User: The target is an N-acetyltransferase from Bacillales: MKRIREAKEVDMEVVYMMGYDVWGENISSQDYIAMCNESSKYKRGIWYALEESNTKNLLCSLIVYKLNPSENMIVRGIGSIATPKPLRNRGYASFLIKEVINQLERNDQCDLIFFV

The starting antibody Fv, numbered sequentially along each chain, is: VH: QVQLPESGPRLVKPSETLSLTCSVSGEPGKGSVAYETWIRQHPGKGLEWIGNILSSSTTKYSPSLKTRLTISIDTSKNQFYLRLNSATAADTAVYYCARQLSYFSPYHYRIPRMEVWGQGTTVTVSS VL: DIVMTQSPLSLPVTPGEPASISCRSSQSFDDSTGNYYVDWYLQKPGQSPQLLIYLASNRASGVPDRFSGSGSGTYFTLKISRVEAEDVGVYYCMQVYESPYTFGQGTKVEIK

Predicted structure:
Amino acid sequence: MKRIREAKEVDMEVVYMMGYDVWGENISSQDYIAMCNESSKYKRGIWYALEESNTKNLLCSLIVYKLNPSENMIVRGIGSIATPKPLRNRGYASFLIKEVINQLERNDQCDLIFFV
Amino acid sequence: QVQLPESGPRLVKPSETLSLTCSVSGEPGKGSVAYETWIRQHPGKGLEWIGNILSSSTTKYSPSLKTRLTISIDTSKNQFYLRLNSATAADTAVYYCARQLSYFSPYHYRIPRMEVWGQGTTVTVSS
Amino acid sequence: DIVMTQSPLSLPVTPGEPASISCRSSQSFDDSTGNYYVDWYLQKPGQSPQLLIYLASNRASGVPDRFSGSGSGTYFTLKISRVEAEDVGVYYCMQVYESPYTFGQGTKVEIK
Repeated sequence: MKRIREAKEVDMEVVYMMGYDVWGENISSQDYIAMCNESSKYKRGIWYALEESNTKNLLCSLIVYKLNPSENMIVRGIGSIATPKPLRNRGYASFLIKEVINQLERNDQCDLIFFV
Repeated sequence: QVQLPESGPRLVKPSETLSLTCSVSGEPGKGSVAYETWIRQHPGKGLEWIGNILSSSTTKYSPSLKTRLTISIDTSKNQFYLRLNSATAADTAVYYCARQLSYFSPYHYRIPRMEVWGQGTTVTVSS
Repeated sequence: DIVMTQSPLSLPVTPGEPASISCRSSQSFDDSTGNYYVDWYLQKPGQSPQLLIYLASNRASGVPDRFSGSGSGTYFTLKISRVEAEDVGVYYCMQVYESPYTFGQGTKVEIK
């Protein structure tokens, strides 16, 4: 079974490493994780992950930003979508995106959702 | 990975700064990361995690020590440091350094845990 | 901060008999991923701590199979199926779920 959840502090190394082969080329894992931890952009967002319930393995992740252009307009941005390389092309990213959009529409009553 | 050595003064006067150095050996392998960690143990008491460092701008501190505590790293010397300002008798303890390693693979990854510990350095804060 | 509470704090044992140490967290880890983020360490007399169990139930390399860990939610247990003289020392549980990481008070295991 698969479920979505917010990432916790304990998940963040795994979450960041999902994109290492794409975004972290030519630097060490140590330096890549450090750069992710220092990112002011990432600190403003909330990370979500798709979890396999039996194994607790994270299958895919993304970040959601609050982008509200005015007090009366609720806008969210979805970015940094990543799936571990061997798990790609199995529909996990699509599933996670769909479930997060549904949750944002239900809970946040969003006017717009953008991909950033 | 073998034992991490610690060094620093064994006796510190109250209000002075407690400073310790830990030498690390070996880089983390590709696909892994290390959090260089300080832990202390008061006389006759249990273990207390006091903080760690991943990089010069990525540190975590125990809230009880945060206002007095600095952990830093010098990768060119393979060393990381503990600095605790305004020492009191309550800071008397054995101070351990430890390396908290995480390993990552596409199908197997591990939560960070402290596999390697230094031998400990006894620090006394006394007049 | 998550408080880890160990019981008992002192455990006199007879060699060859089983022993059990519990650790309870002030907060559940299992509402998403928390039931795996407990380590167990042994500090033998005069030595640095050494890792026994990570992720609640996995033995570290070189740890004898008489040591086992289990638990979920807020309750975690370390068991020694047959205590040996070399097992004396202070046992600590530690949560690595969220910072500040915290240890239990320790359980002193000693031979009667």

Model: All structures and binding effects here come from computational prediction, not laboratory measurement.

User: What does heavy Ala34Val + Phe104Leu + Pro112Val + light Thr33Gln do?

Model: Predicted binding is weaker. In the parent, heavy Phe104 rests against target Glu13, Val14 and Met17, a patch that leucine may cover less fully. The mutant has no reliable modelled position, so its contacts are unknown.

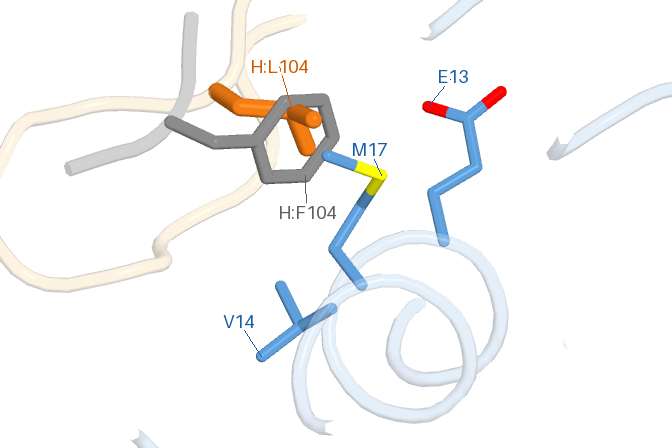
Heavy Phe104Leu, with the old side chain gray, the new one orange and target Glu13, Val14 and Met17 blue. Throughout, dashed lines are the polar contacts of just the one model drawn; the discussion ignores those that don't recur across predictions.

User: And heavy Thr58Arg + Tyr107Val + light Ser32Glu + Tyr101Lys?

Model: The calculation disfavors it. The parent's heavy Thr58 touches target Asn37, and heavy Tyr107 meets target Pro86. Arginine may crowd the first site and valine underfill the second, but the mutant's placement is uncertain.

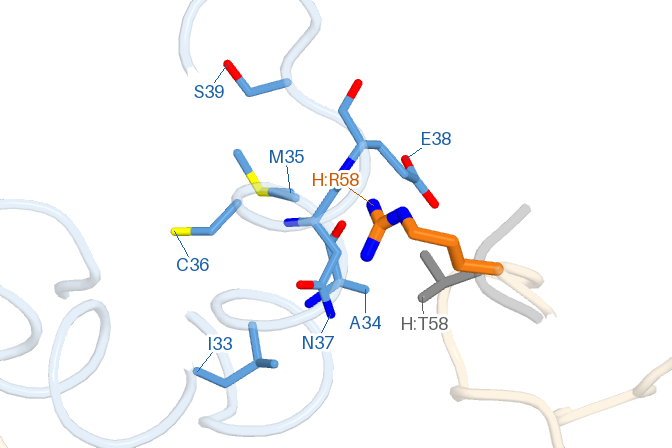
Heavy Thr58Arg, overlaid on the parent's pose, near target Asn37 and Glu38.

User: What about heavy Leu54Tyr + Ile111Leu + light Asp31His + Ser99Asp?

Model: Predicted affinity falls. Heavy Leu54 normally fits against target Gln30, Ile33 and Ala34, while light Ser99 hydrogen-bonds to target Glu9. Aspartate could repel that glutamate, though no dependable structure confirms this.

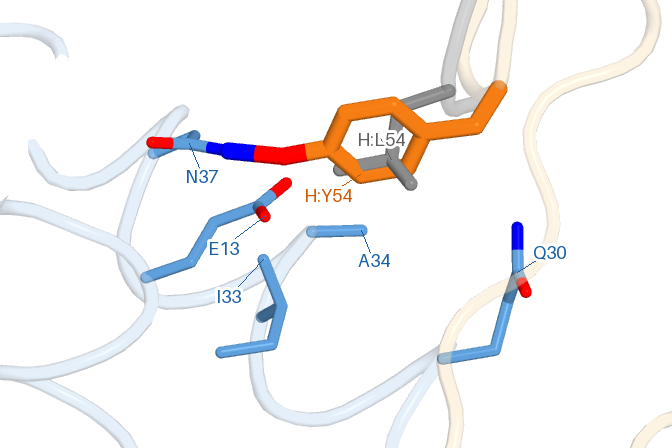
Heavy Leu54Tyr beside target Gln30, Ile33 and Ala34.

User: How does heavy Ala34Val + light Ser32Thr + Asn35Tyr fare?

Model: It is computed to be unfavorable. Heavy Ala34 bonds through its backbone to target Gln30, and light Ser32 touches target Arg5. Branched replacements might disturb both, but the new geometry is unresolved.

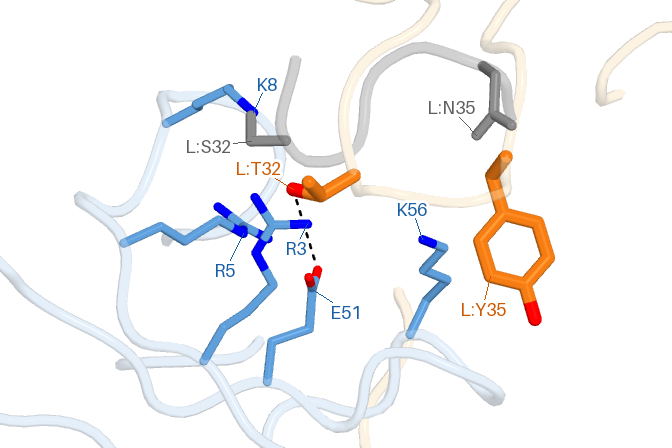
Light Ser32Thr + Asn35Tyr near target Arg5, Lys8 and Lys56.

User: Heavy Ser32Asp + Leu54Gly + Phe104Leu + light Glu98Ile?

Model: This is predicted to diminish binding. Shrinking heavy Leu54 and Phe104 plausibly sacrifices nonpolar contact with target Ile33, Val14 and Met17, although the mutant cannot be placed reliably.

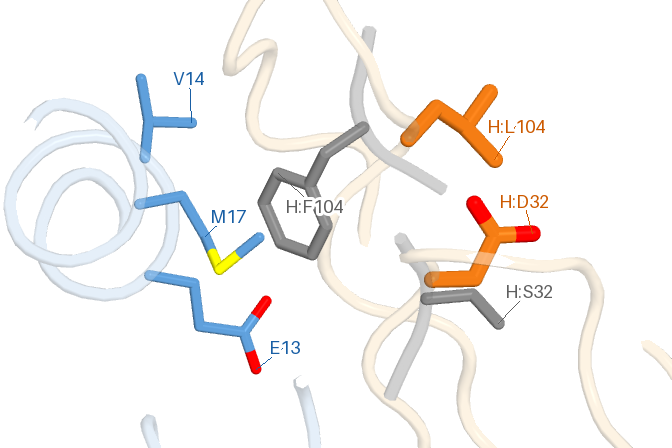
Heavy Phe104Leu + Ser32Asp on the parent's pose, with target Glu13, Val14 and Met17.

User: What of heavy Lys30Gly + Leu54Asp + light Tyr37Gly + Ser99Pro?

Model: Predicted affinity drops, with no clear bound arrangement. Possible costs include a charge beside target Ile33, loss of the ring covering target Val10, and proline's inability to donate hydrogen bonds to target Glu9.

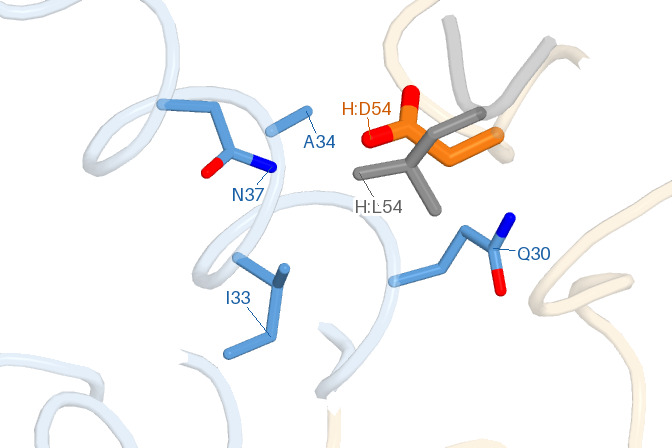
Heavy Leu54Asp on the parent's pose, beside target Gln30, Ile33 and Ala34.

User: And heavy Ser32Leu + light Tyr37Gln?

Model: The pair is disfavored by the calculation. Heavy Ser32 only grazes target Ser29 and Gln30, whereas light Tyr37 lies against target Val10. Glutamine may suit that nonpolar neighbor less, but the new contacts are uncertain.

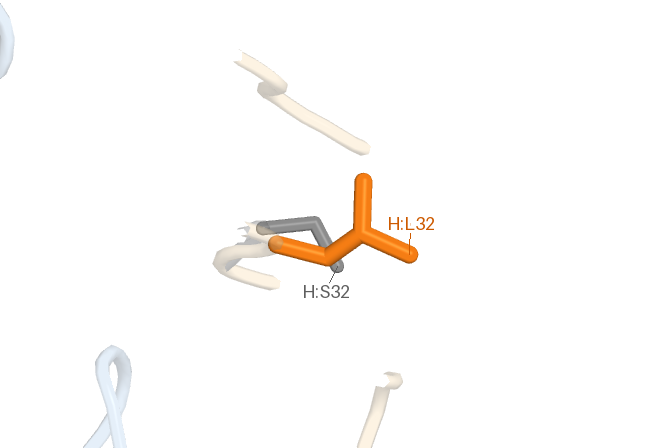
Heavy Ser32Leu, with no target residue near enough to draw.

User: Heavy Ser32Ile + Ser102Gly + Pro106Gly?

Model: Predicted binding weakens, so the starting design remains the parent. The glycines remove side chains from positions that hydrogen-bond to target Glu13 and touch target Pro86. They may also loosen the loop, though no trustworthy complex emerges.

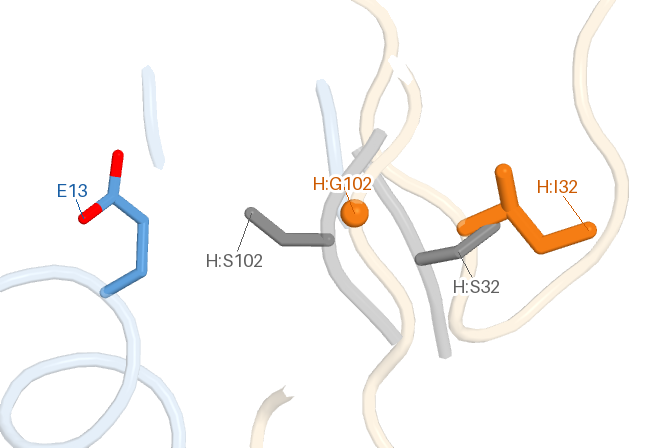
Heavy Ser32Ile + Ser102Gly with target Glu13.

User: What does heavy Ser57Thr + His108Leu do?

Model: Predicted affinity rises, and this becomes the parent. Heavy His108 has no stable contact, but leucine reaches target Met17, Met18 and Pro84, a nonpolar patch that plausibly suits it. Heavy Thr57 keeps serine's hydrogen bond to target Glu38. Elsewhere, heavy Tyr107 gains target Leu87, while heavy Tyr109 leaves target Val14.

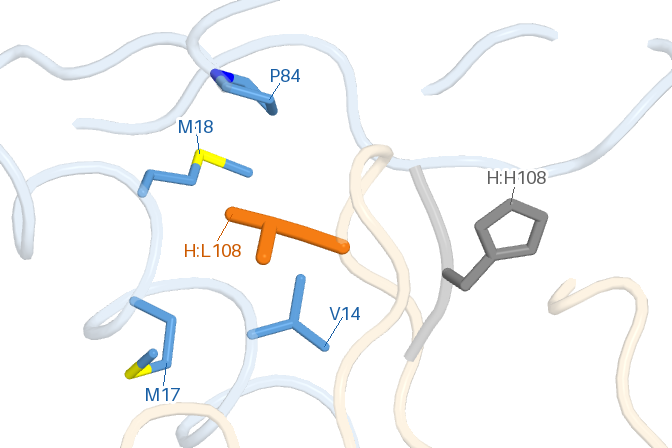
Heavy His108Leu, with the old binder overlaid on the new pose, near target Met17, Met18 and Pro84.

User: How about heavy Lys30Arg + light Asp31Gly?

Model: It is favored by the calculation and carried forward. Heavy Lys30 leans on target Tyr20; arginine, with more donor groups, adds hydrogen bonds to that tyrosine and the backbone of target Glu25 and Ile27. Light position 31 only skims the target either way.

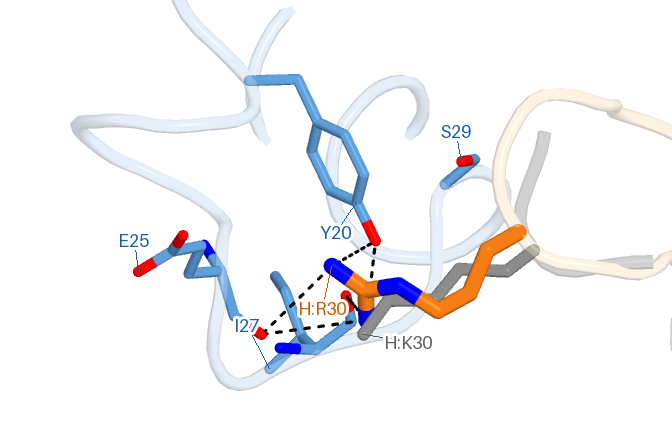
Heavy Lys30Arg among target Tyr20, Glu25 and Ile27.

User: Heavy Leu54Tyr + Leu108Pro + Tyr109Trp?

Model: Predicted binding is far weaker. Heavy Pro108 trades target Met17 for Val14, and light Ser99 loses a hydrogen bond to target Glu9. Heavy Tyr54 adds one to the target Gln30 backbone, and heavy Trp109 retains target Asn57. Proline may distort the loop, but its effect is not isolated.

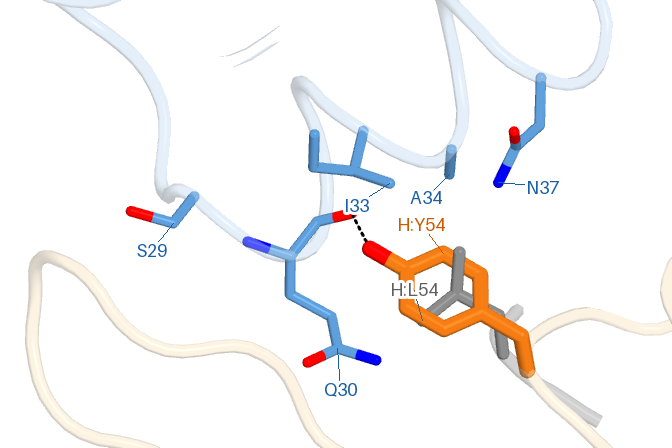
Heavy Leu54Tyr near target Gln30, Ile33 and Ala34.

User: And heavy Leu54Tyr + Tyr109Leu?

Model: Predicted affinity falls. Heavy Tyr54 exchanges contact with target Gln30 for a hydrogen bond to target Asn37. Heavy Leu109, lacking a polar group, loses tyrosine's bond to target Asn57. Either change could be responsible.

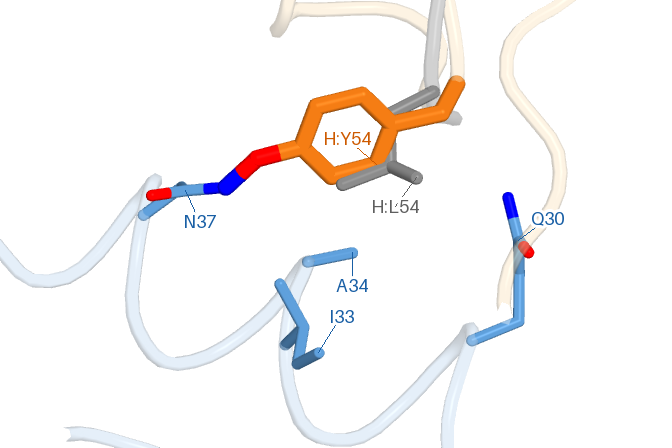
Heavy Leu54Tyr beside target Ile33, Ala34 and Asn37.

User: What about heavy Phe104Tyr + light Ser32Thr + Tyr37Trp?

Model: This is computed to be unfavorable. Heavy Tyr104 loses contact with target Glu13, and light Thr32 gives up a hydrogen bond to target Asp11, joining light Trp37 against target Val10. Heavy Leu108 also leaves its patch, suggesting that conservative substitutions can displace neighbors.

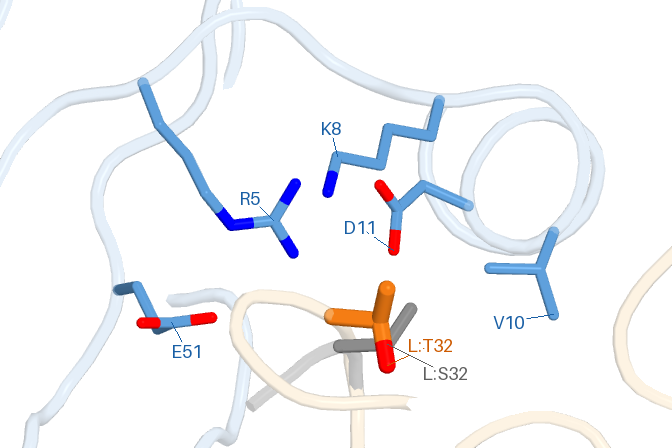
Light Ser32Thr near target Val10 and Asp11.

User: Heavy Ser32Asp + Thr58Ser + light Thr33Ala + Gly34Arg?

Model: The set is predicted to boost binding and becomes the parent. Heavy Ser58 keeps the hydrogen bond to target Glu38 and adds one to Asn37, perhaps because a smaller side chain fits closer. The other substituted positions stay peripheral. Heavy Ser55 gains a bond to target Asp31 and heavy Phe104 reaches target Ile33, while heavy Arg30 and Thr57 lose their bonds to target Tyr20 and Glu38, respectively.

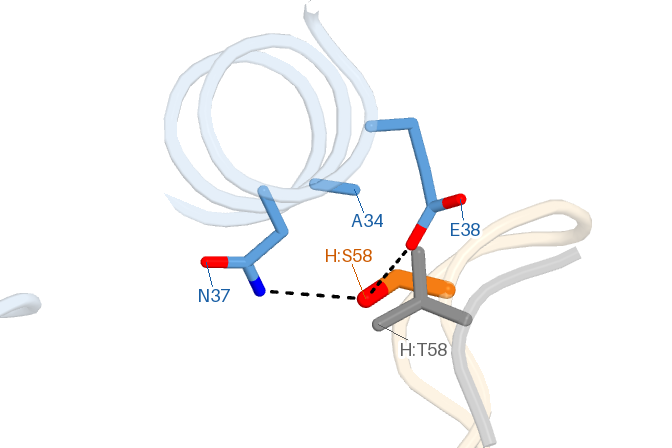
Heavy Thr58Ser with target Ala34, Asn37 and Glu38.

User: What happens with heavy Arg30Lys + Leu108His?

Model: Predicted binding is about unchanged, and the parent stays. Heavy Lys30 loses arginine's bonds to the target backbone, while heavy His108 still touches target Met17 and Pro84, though not Met18. The contacts do not explain why this costs so little, but neither parent residue appears essential here.

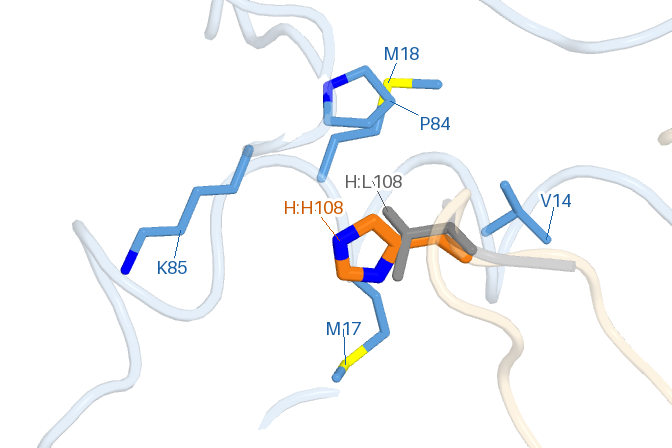
Heavy Leu108His beside target Met17, Met18 and Pro84.

User: And heavy Leu54Pro + light Glu98Asp?

Model: Predicted affinity falls sharply, leaving no credible placement. Light Glu98 merely brushes target Glu9, whereas heavy Leu54 sits against target Gln30, Ile33 and Ala34. Proline could disrupt both that packing and the loop's backbone.

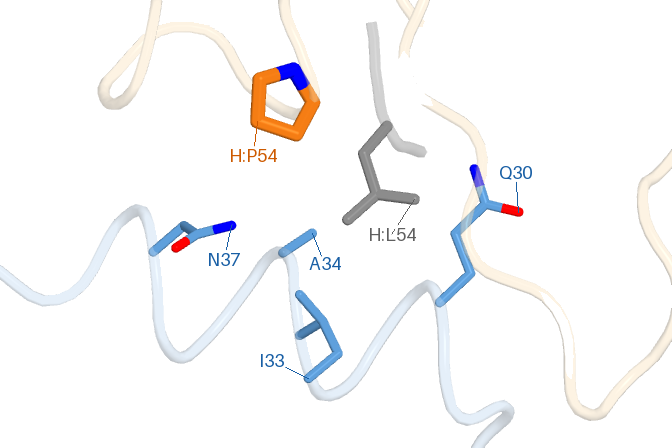
Heavy Leu54Pro near target Gln30, Ile33 and Ala34.

User: How does heavy Pro28Lys + Gly31Asp + light Arg34Asn fare?

Model: Predicted binding is stronger, and the mutant is kept. Heavy Asp31 forms a backbone hydrogen bond to target Ser29, which glycine only grazes, but heavy Arg30 loses bonds to target Glu25 and Ser29. Heavy Lys28 and light Asn34 make little or no contact, so the reason for the gain is unclear.

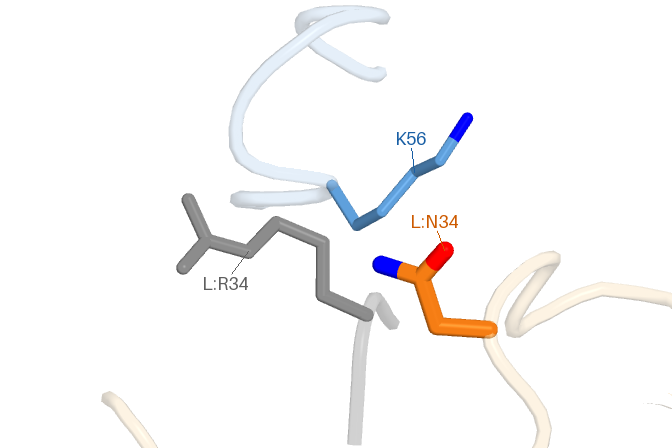
Light Arg34Asn near target Lys56, with the old binder overlaid on the new pose.

User: Which design is best overall?

Model: That mutant, whose predicted binding is far stronger than the starting design's: VH: QVQLPESGPRLVKPSETLSLTCSVSGEKGRDDVAYETWIRQHPGKGLEWIGNILSSTSTKYSPSLKTRLTISIDTSKNQFYLRLNSATAADTAVYYCARQLSYFSPYLYRIPRMEVWGQGTTVTVSS VL: DIVMTQSPLSLPVTPGEPASISCRSSQSFDGSANNYYVDWYLQKPGQSPQLLIYLASNRASGVPDRFSGSGSGTYFTLKISRVEAEDVGVYYCMQVYESPYTFGQGTKVEIK

It carries heavy Pro28Lys + Lys30Arg + Gly31Asp + Ser32Asp + Ser57Thr + Thr58Ser + His108Leu and light Asp31Gly + Thr33Ala + Gly34Asn.

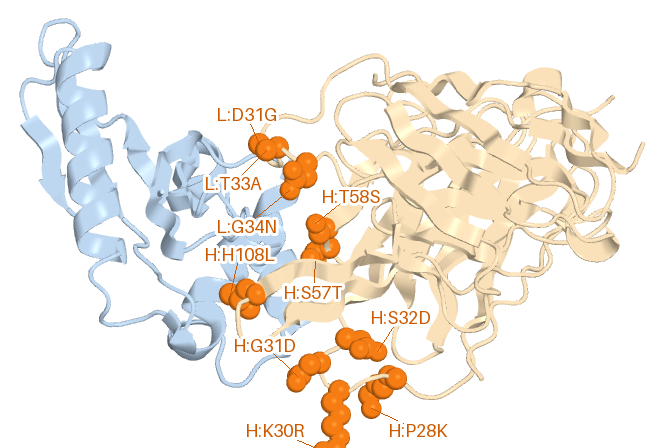
The final complex, with the target pale blue, the binder pale orange and side chains differing from the start as orange spheres.

User: What does this target want from a binder?

Model: The predictions favor nonpolar and aromatic coverage: heavy Leu54 on target Ile33 and Ala34, heavy Phe104 on target Val14 and Met17, heavy Tyr107 on target Pro86 and Leu87, and light Tyr37 and Tyr97 on target Val10. Leucine at heavy 108 suits the methionine patch, though histidine seems tolerable.

Around these, they favor small hydroxyl residues, with heavy Ser55 bonding to target Asp31, heavy Ser58 to target Asn37 and Glu38, and light Ser99 to target Glu9. Heavy Tyr35 and Tyr109 bond to target Glu13 and Asn57, while positive heavy Lys60 and Arg110 pair with target Glu9 and Glu13.

They argue against replacing heavy Leu54, heavy Phe104, heavy Tyr109, light Tyr37 or light Ser99, and against introducing glycine or proline at central contacts. Because the substitutions always come in groups, each single-position preference remains an inference.